# Designing an antibody Fv against methylenetetrahydrofolate reductase

The target is methylenetetrahydrofolate reductase from Alicyclobacillus herbarius.

Target sequence: MLHFDKAIDRLRRKLDAGADFVMTQPMFDSRMFERIARATEAFGVPVSVGVMPLTSARNAQFLHNDVPGIRIPEHVQERMNAAPPEAAADDEGLRIAEALTAEALLHFNGIYLITPFLRYELTIQLTEFIRAAEGARRRA

Starting Fv, numbered sequentially along each chain: VH: QVQLVESGGGLVKPGGSLRLSCAASGFIFLLYEMTWIRQAPGQGLEWVSYISGLSSKIYYADSVKGRFTISRDNAKNSLFLQMNSLRVEDTAVYYCARLDIFYSLDVWGQGTTVTVSS VL: DIQMTQSPSSLSASVGDRVTITCRASQSFSSYLNWYQQKPGKAPKLLIYAAKSLQSGVPSRFSGSGSGTDFTLTISSLQPEDFATYYCQQEGSYARLTFGQGTRLEIK

Co-folded model of the target and the binder:
Amino acid sequence: MLHFDKAIDRLRRKLDAGADFVMTQPMFDSRMFERIARATEAFGVPVSVGVMPLTSARNAQFLHNDVPGIRIPEHVQERMNAAPPEAAADDEGLRIAEALTAEALLHFNGIYLITPFLRYELTIQLTEFIRAAEGARRRA
Amino acid sequence: QVQLVESGGGLVKPGGSLRLSCAASGFIFLLYEMTWIRQAPGQGLEWVSYISGLSSKIYYADSVKGRFTISRDNAKNSLFLQMNSLRVEDTAVYYCARLDIFYSLDVWGQGTTVTVSS
Amino acid sequence: DIQMTQSPSSLSASVGDRVTITCRASQSFSSYLNWYQQKPGKAPKLLIYAAKSLQSGVPSRFSGSGSGTDFTLTISSLQPEDFATYYCQQEGSYARLTFGQGTRLEIK
Repeated sequence: MLHFDKAIDRLRRKLDAGADFVMTQPMFDSRMFERIARATEAFGVPVSVGVMPLTSARNAQFLHNDVPGIRIPEHVQERMNAAPPEAAADDEGLRIAEALTAEALLHFNGIYLITPFLRYELTIQLTEFIRAAEGARRRA
Repeated sequence: QVQLVESGGGLVKPGGSLRLSCAASGFIFLLYEMTWIRQAPGQGLEWVSYISGLSSKIYYADSVKGRFTISRDNAKNSLFLQMNSLRVEDTAVYYCARLDIFYSLDVWGQGTTVTVSS
Repeated sequence: DIQMTQSPSSLSASVGDRVTITCRASQSFSSYLNWYQQKPGKAPKLLIYAAKSLQSGVPSRFSGSGSGTDFTLTISSLQPEDFATYYCQQEGSYARLTFGQGTRLEIK
């Protein structure tokens, strides 16, 4: 709770310094989307949610344990741990990122992609999904 | 309101074909992975097939592989199951269901009945 | 693939009873276990997702617990509308979904 309030205060301070929009850190917990959208509603500027595909169970553990401000929910970590050892870990990371995109579009106007270094196919697939999703939302 | 509605069930002889449809409304259809689940009379739930949002991944239960084809038309908010070479053991209520990030089926249709009988 | 075994396969209970249904997975796949309620002639309805999270609109007398391979659905005080068949479910490899065989809960 306290770190959530501090994160919102930091975003507000960026607005006070003249920012025309705000971007979150990469989000991995869809349950937080409504809270962040509600807390930033009065800001009057666009809020974009970062979506980052996970590439492996080790990558998820690293982000969760070692990168300040990033929390990987238990169920997401468990999905990555359960993925078969071949290229299916990339596929599972992509499925999670697509699901997070779908949920984020219920709450936010903007999504920005955070790409893993040197992961061309994953980046292309997620970009195609995001473009299709935003196009479908505009027509809806 | 989020809704799924199946259609296309009926009575068919063994070796015949049917095409099931599932109409989606109240949500952005292409964002969601979709499944077909079936339930034979008096029996439990059985997963039949899965399709990703852009149809890039498709999987089937071993019992239907080679005979059934899942597809979707995202412009029409529709999911389909083409069932060929039908067998008596394919007799069931067929449900379409939406899959979420928790691997849960959070929205179900009411089902359509397929009866395969001589 | 994962095999899911529910216990018991059927159960008789009275209104007001505490009811416990268990689900055992053949492998530890995580806390990705979901519970469904199905009444005769109706589609299943999601009750619990991710082992212990209550779906919106589901009464608080329903709860889920467990991890690893052993999971439990509990109804703290059985109501008349709770007489139904209950299924657990997980996803295995390659987006395959696996259901338990079901537990039929009947009025005593």

All structures and outcomes here are computed predictions, not measurements, and real binding may differ.

## Heavy CDR2 and other loops

What happens with heavy S56->R, in CDR2?

The mutation is predicted to boost binding, and the variant becomes the incumbent, the design on which the next mutation is made. Serine has no stable target contact, whereas arginine forms salt bridges with target E98 and E128 and lies against target Q125. Its length and positive charge probably let it reach an unused acidic patch.

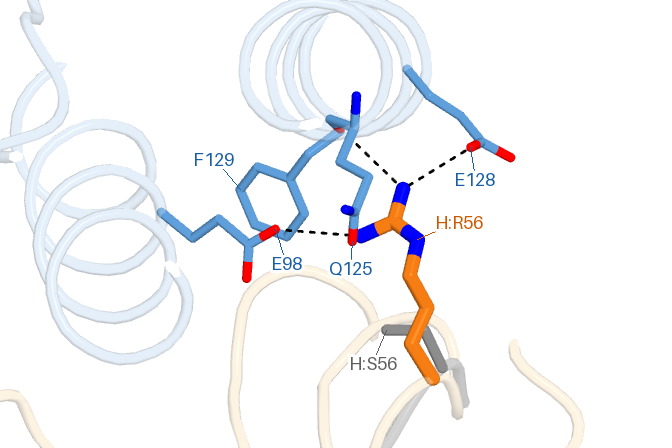
Heavy S56->R, with the old side chain in gray, the new one in orange, and target E98, Q125, E128 and F129 in blue. Each close-up shows one of several predicted models, with close polar atoms joined by dashes; a bond that most other predictions lack is treated as absent in the text.

What does an added hydroxyl do in light F29->Y, in CDR1?

Computed binding is about level, so phenylalanine stays. Its ring rests on target A82, while tyrosine only grazes target R79, A82 and P84. Either ring seems acceptable, with no evident benefit from the hydroxyl.

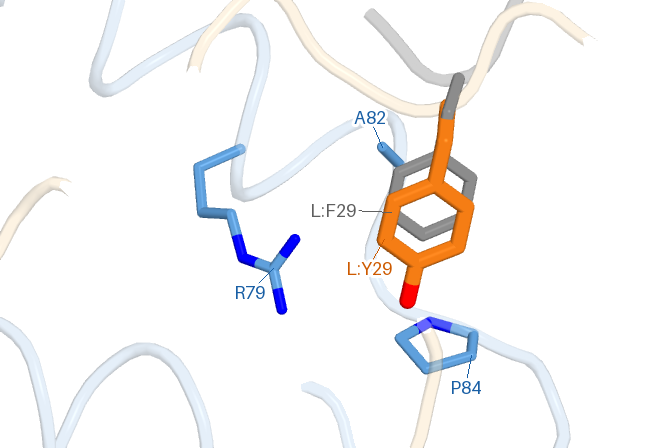
Light F29->Y beside target R79, A82 and P84.

How does heavy L54->Q, in CDR2, fare?

It ranks lower and is dropped. Leucine sits against target E128 and F129, but glutamine merely brushes the latter. A polar amide is probably a poorer partner for that aromatic surface.

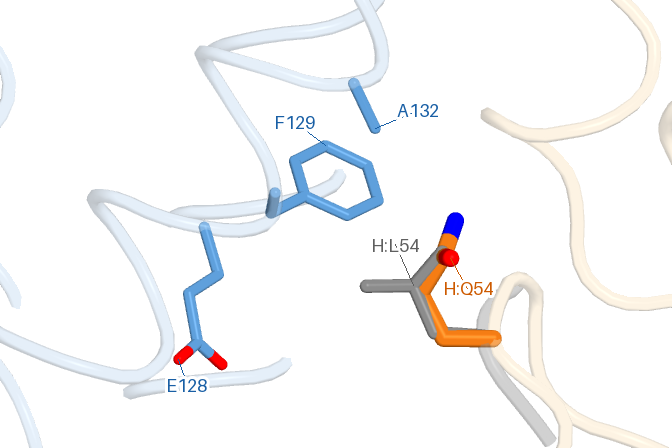
Heavy L54->Q with target E128, F129 and A132.

Does a shorter side chain matter in heavy L99->V, in CDR3?

The ranking hardly moves, and leucine is retained. Both residues only skim target R95, which suggests that this side chain contributes little directly.

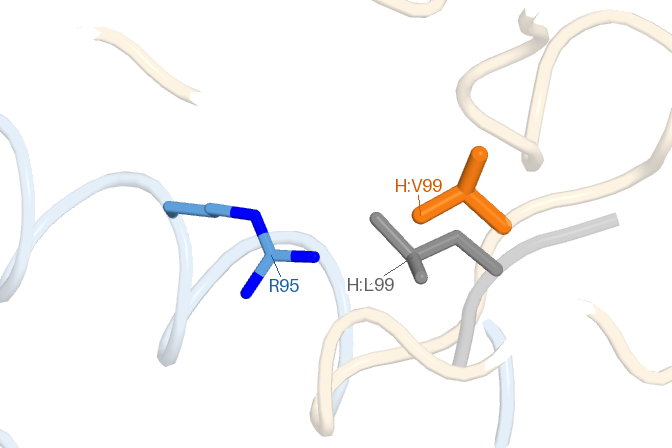
Heavy L99->V near target R95.

## The light-chain loops

What follows from light S93->Y, in CDR3?

The modelled interaction gets stronger, and light Y93 joins the incumbent. Serine makes no lasting contact, while tyrosine settles against target P84, a plausible gain because aromatic rings pair well with proline. Heavy D100 and I101 also gain backbone hydrogen bonds to target R95, but those appear in unimproved variants too.

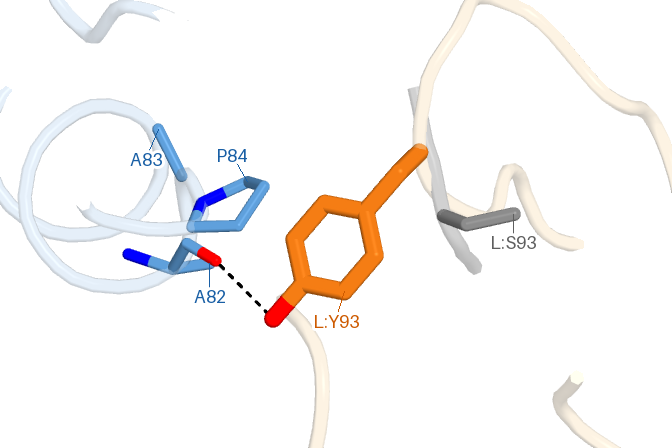
Light S93->Y with target A82, A83 and P84.

What about its neighbor, light Y94->F?

The variant ranks about the same and is not kept. Tyrosine has no consistent target contact, and phenylalanine leans on target P84. With light Y93 already there, another ring may have little to add.

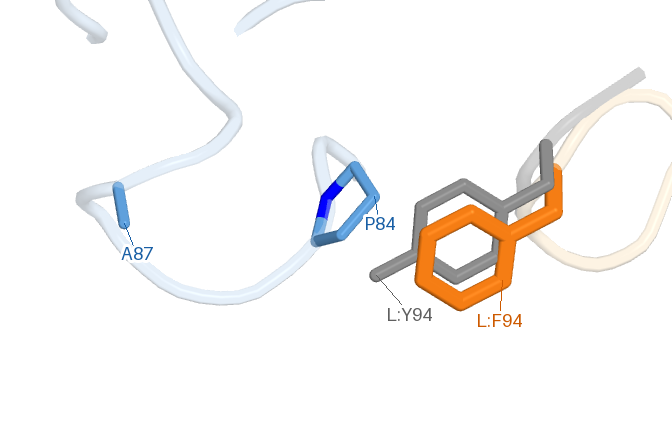
Light Y94->F near target P84 and A87.

What is the effect of removing a charge with light K52->S, in CDR2?

Predicted binding is essentially unchanged, so lysine remains. Neither residue steadily engages the target, which likely explains the indifference.

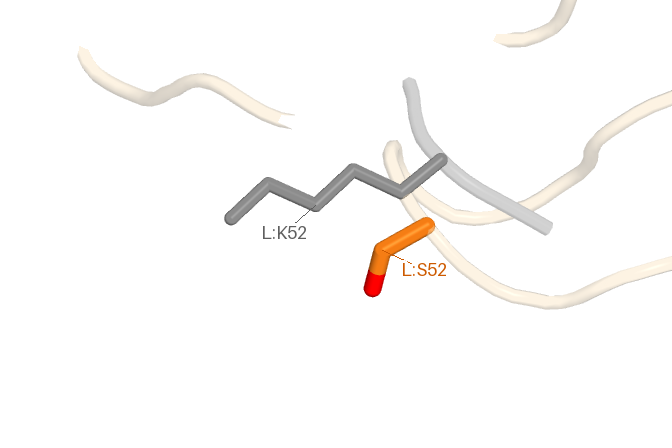
Light K52->S, with no target residue close enough to draw.

How does a branched side chain compare with a ring in light F29->I, in CDR1?

Computed binding goes down sharply, and the incumbent stands. Phenylalanine lightly touches target R79 and A82 in this background, and isoleucine loses even that. Elsewhere, heavy K57 stops packing against target D91, and the backbone bonds from heavy D100 and I101 to target R95 disappear. The small local loss hardly explains so large a drop; the ring may also support the loop's shape.

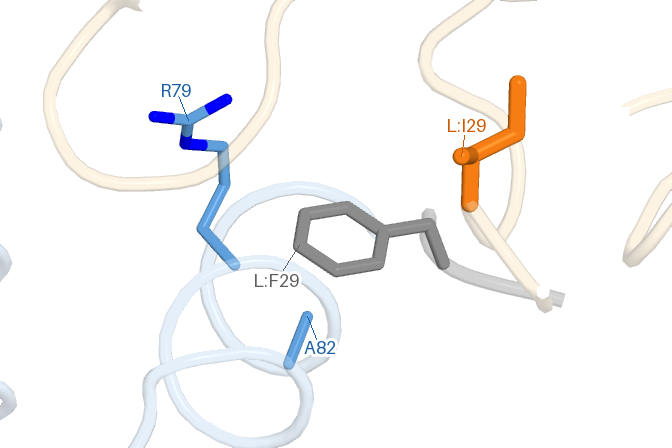
Light F29->I beside target R79 and A82.

## Around target R95 and R79

What does reversing a charge do in heavy E33->R, in CDR1?

The variant underperforms in silico by a wide margin and is discarded. Glutamate lies against target R95 and forms a salt bridge with it. Arginine would put like charges together, a likely cause, although the resulting structure is too uncertain for its contacts to be read.

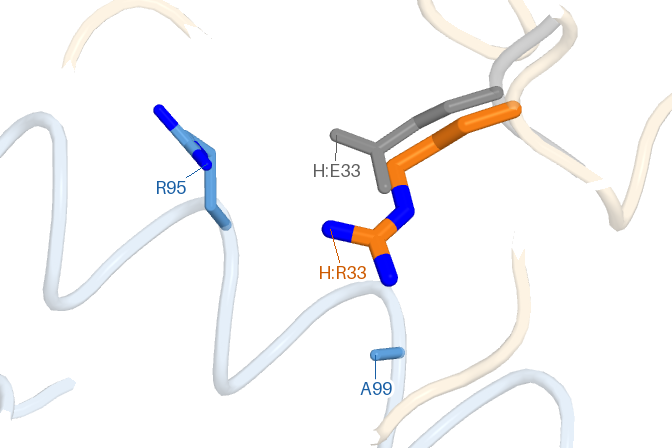
Heavy E33->R with target R95 and A99.

Where does light L32 leave the ranking after the CDR1 mutation Y32->L?

The variant ranks higher and becomes the incumbent. Tyrosine hydrogen-bonds to the backbone and side chain of target H75 and rests against target H75 and R79; leucine keeps only the packing. Meanwhile, heavy Y50 gains a hydrogen bond to target R95, heavy I101 shifts its backbone bond from target R95 to R79, and heavy D100 loses its own to target R95. The smaller residue may let the interface settle differently, outweighing the lost bonds.

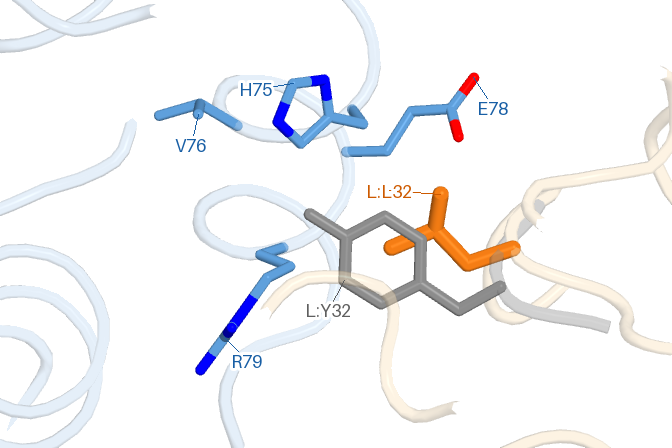
Light Y32->L among target H75, V76, E78 and R79.

## Facing the target's acidic residues

What comes of heavy K57->N, in CDR2?

It is predicted to diminish binding, so lysine is kept. Lysine forms a salt bridge with target D91, which asparagine scarcely reaches. Lost charge and lost length could both contribute.

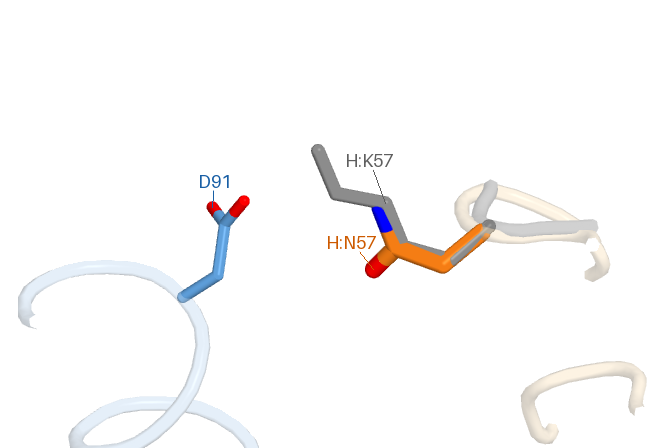
Heavy K57->N opposite target D91.

How does the adjacent position respond to heavy R56->T?

The modelled interaction gets weaker, and arginine stays. Threonine gives up the salt bridges to target E98 and E128, along with packing against target Q125 and a hydrogen bond to its backbone. Like the original serine, it appears too short for this patch and offers no complementary charge.

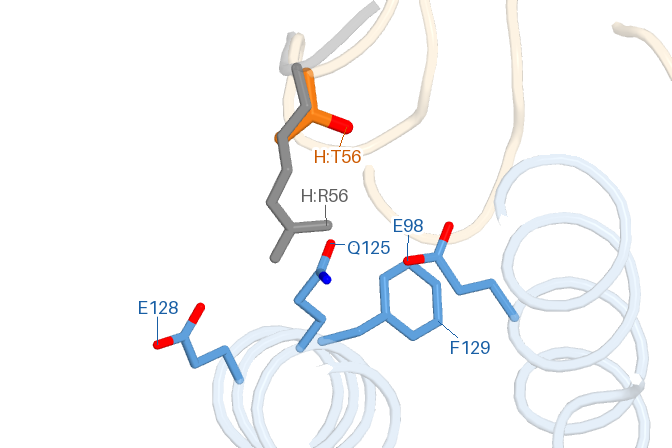
Heavy R56->T with target E98, Q125, E128 and F129.

What happens when a ring gives way to a charge in heavy Y103->R, in CDR3?

Computed binding holds roughly steady, and tyrosine remains. Tyrosine both hydrogen-bonds to and lies against target R79 and E92. Arginine forms a salt bridge with target E92 and touches target R95, but brings its positive charge close to target R79 and R95. Attraction and repulsion may roughly cancel.

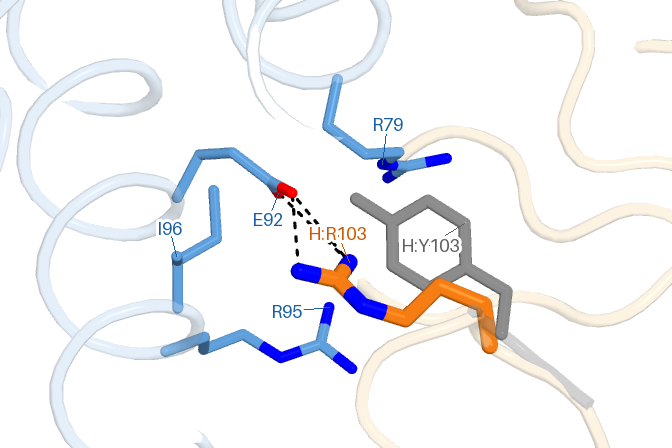
Heavy Y103->R among target R79, E92, R95 and I96.

## The light chain beside target E78 and A82

What results from light E91->Y, in CDR3?

This variant outperforms the incumbent in silico and replaces it. Glutamate forms a salt bridge with target R95 but sits near the like charge of target E92. Tyrosine instead hydrogen-bonds to the backbone of target E78. Heavy Y50 also gains packing against target R95, heavy Y59 bonds to target D91, and heavy K57 trades its salt bridge for a hydrogen bond to the backbone of target D90. Relieved repulsion and these new contacts may share the credit.

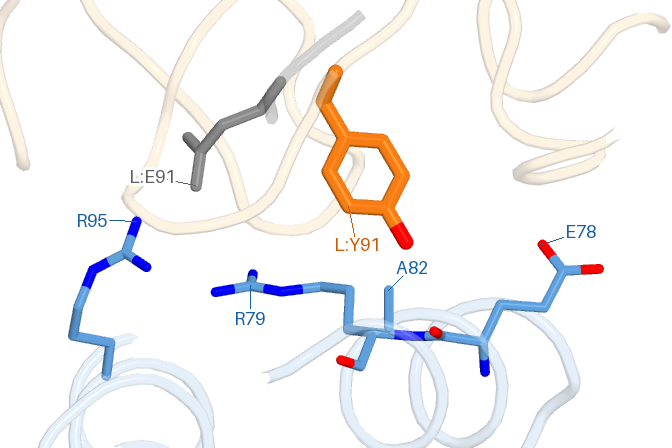
Light E91->Y with target E78, R79, A82 and R95.

How does light F29->R, in CDR1, compare?

It ranks lower, so phenylalanine is retained. Both side chains rest on target A82, so the local contact does not explain the result, though the bonds from heavy K57 to target D90 and heavy Y59 to target D91 are lost. With tyrosine tolerated and isoleucine strongly disfavored, this position seems to prefer an aromatic ring.

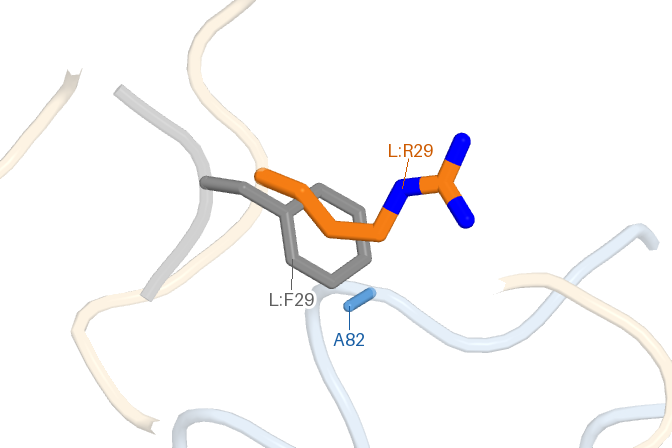
Light F29->R beside target A82.

## The whole interface

The best design carries heavy S56->R with light Y32->L, E91->Y and S93->Y. It ranks far higher than the start, and its interface is predicted with confidence.

Final sequence: VH: QVQLVESGGGLVKPGGSLRLSCAASGFIFLLYEMTWIRQAPGQGLEWVSYISGLSRKIYYADSVKGRFTISRDNAKNSLFLQMNSLRVEDTAVYYCARLDIFYSLDVWGQGTTVTVSS VL: DIQMTQSPSSLSASVGDRVTITCRASQSFSSLLNWYQQKPGKAPKLLIYAAKSLQSGVPSRFSGSGSGTDFTLTISSLQPEDFATYYCQQYGYYARLTFGQGTRLEIK

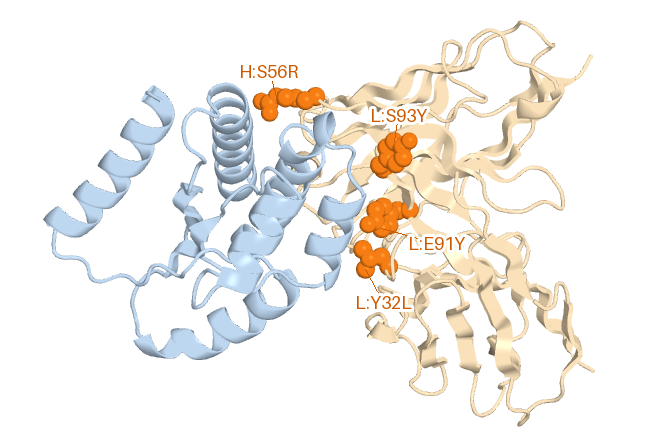
The final complex, with the target in pale blue, the binder in pale orange, and side chains that differ from the start as orange spheres.

On the heavy chain, the predictions favor matched charges: an acid at position 33 for target R95, arginine at 56 for the patch around target E128, and lysine at 57 near target D90 and D91. Heavy 54 is best kept hydrophobic against target F129. Heavy I28, L30, L31, I101 and F102 supply further modelled packing along the target's helices, although no variant tests them. Heavy Y103 sits amid mixed charges, where arginine brings no predicted gain.

On the light chain, the predictions favor an aromatic ring at 29, leucine at 32 against target H75 and R79, tyrosine at 91 toward the backbone of target E78, and tyrosine at 93 against target P84.

They argue most strongly against arginine at heavy 33 and isoleucine at light 29. They also disfavor arginine at light 29, a polar amide at heavy 54, short neutral residues at heavy 56 and 57, and an acid at light 91 beside target E92.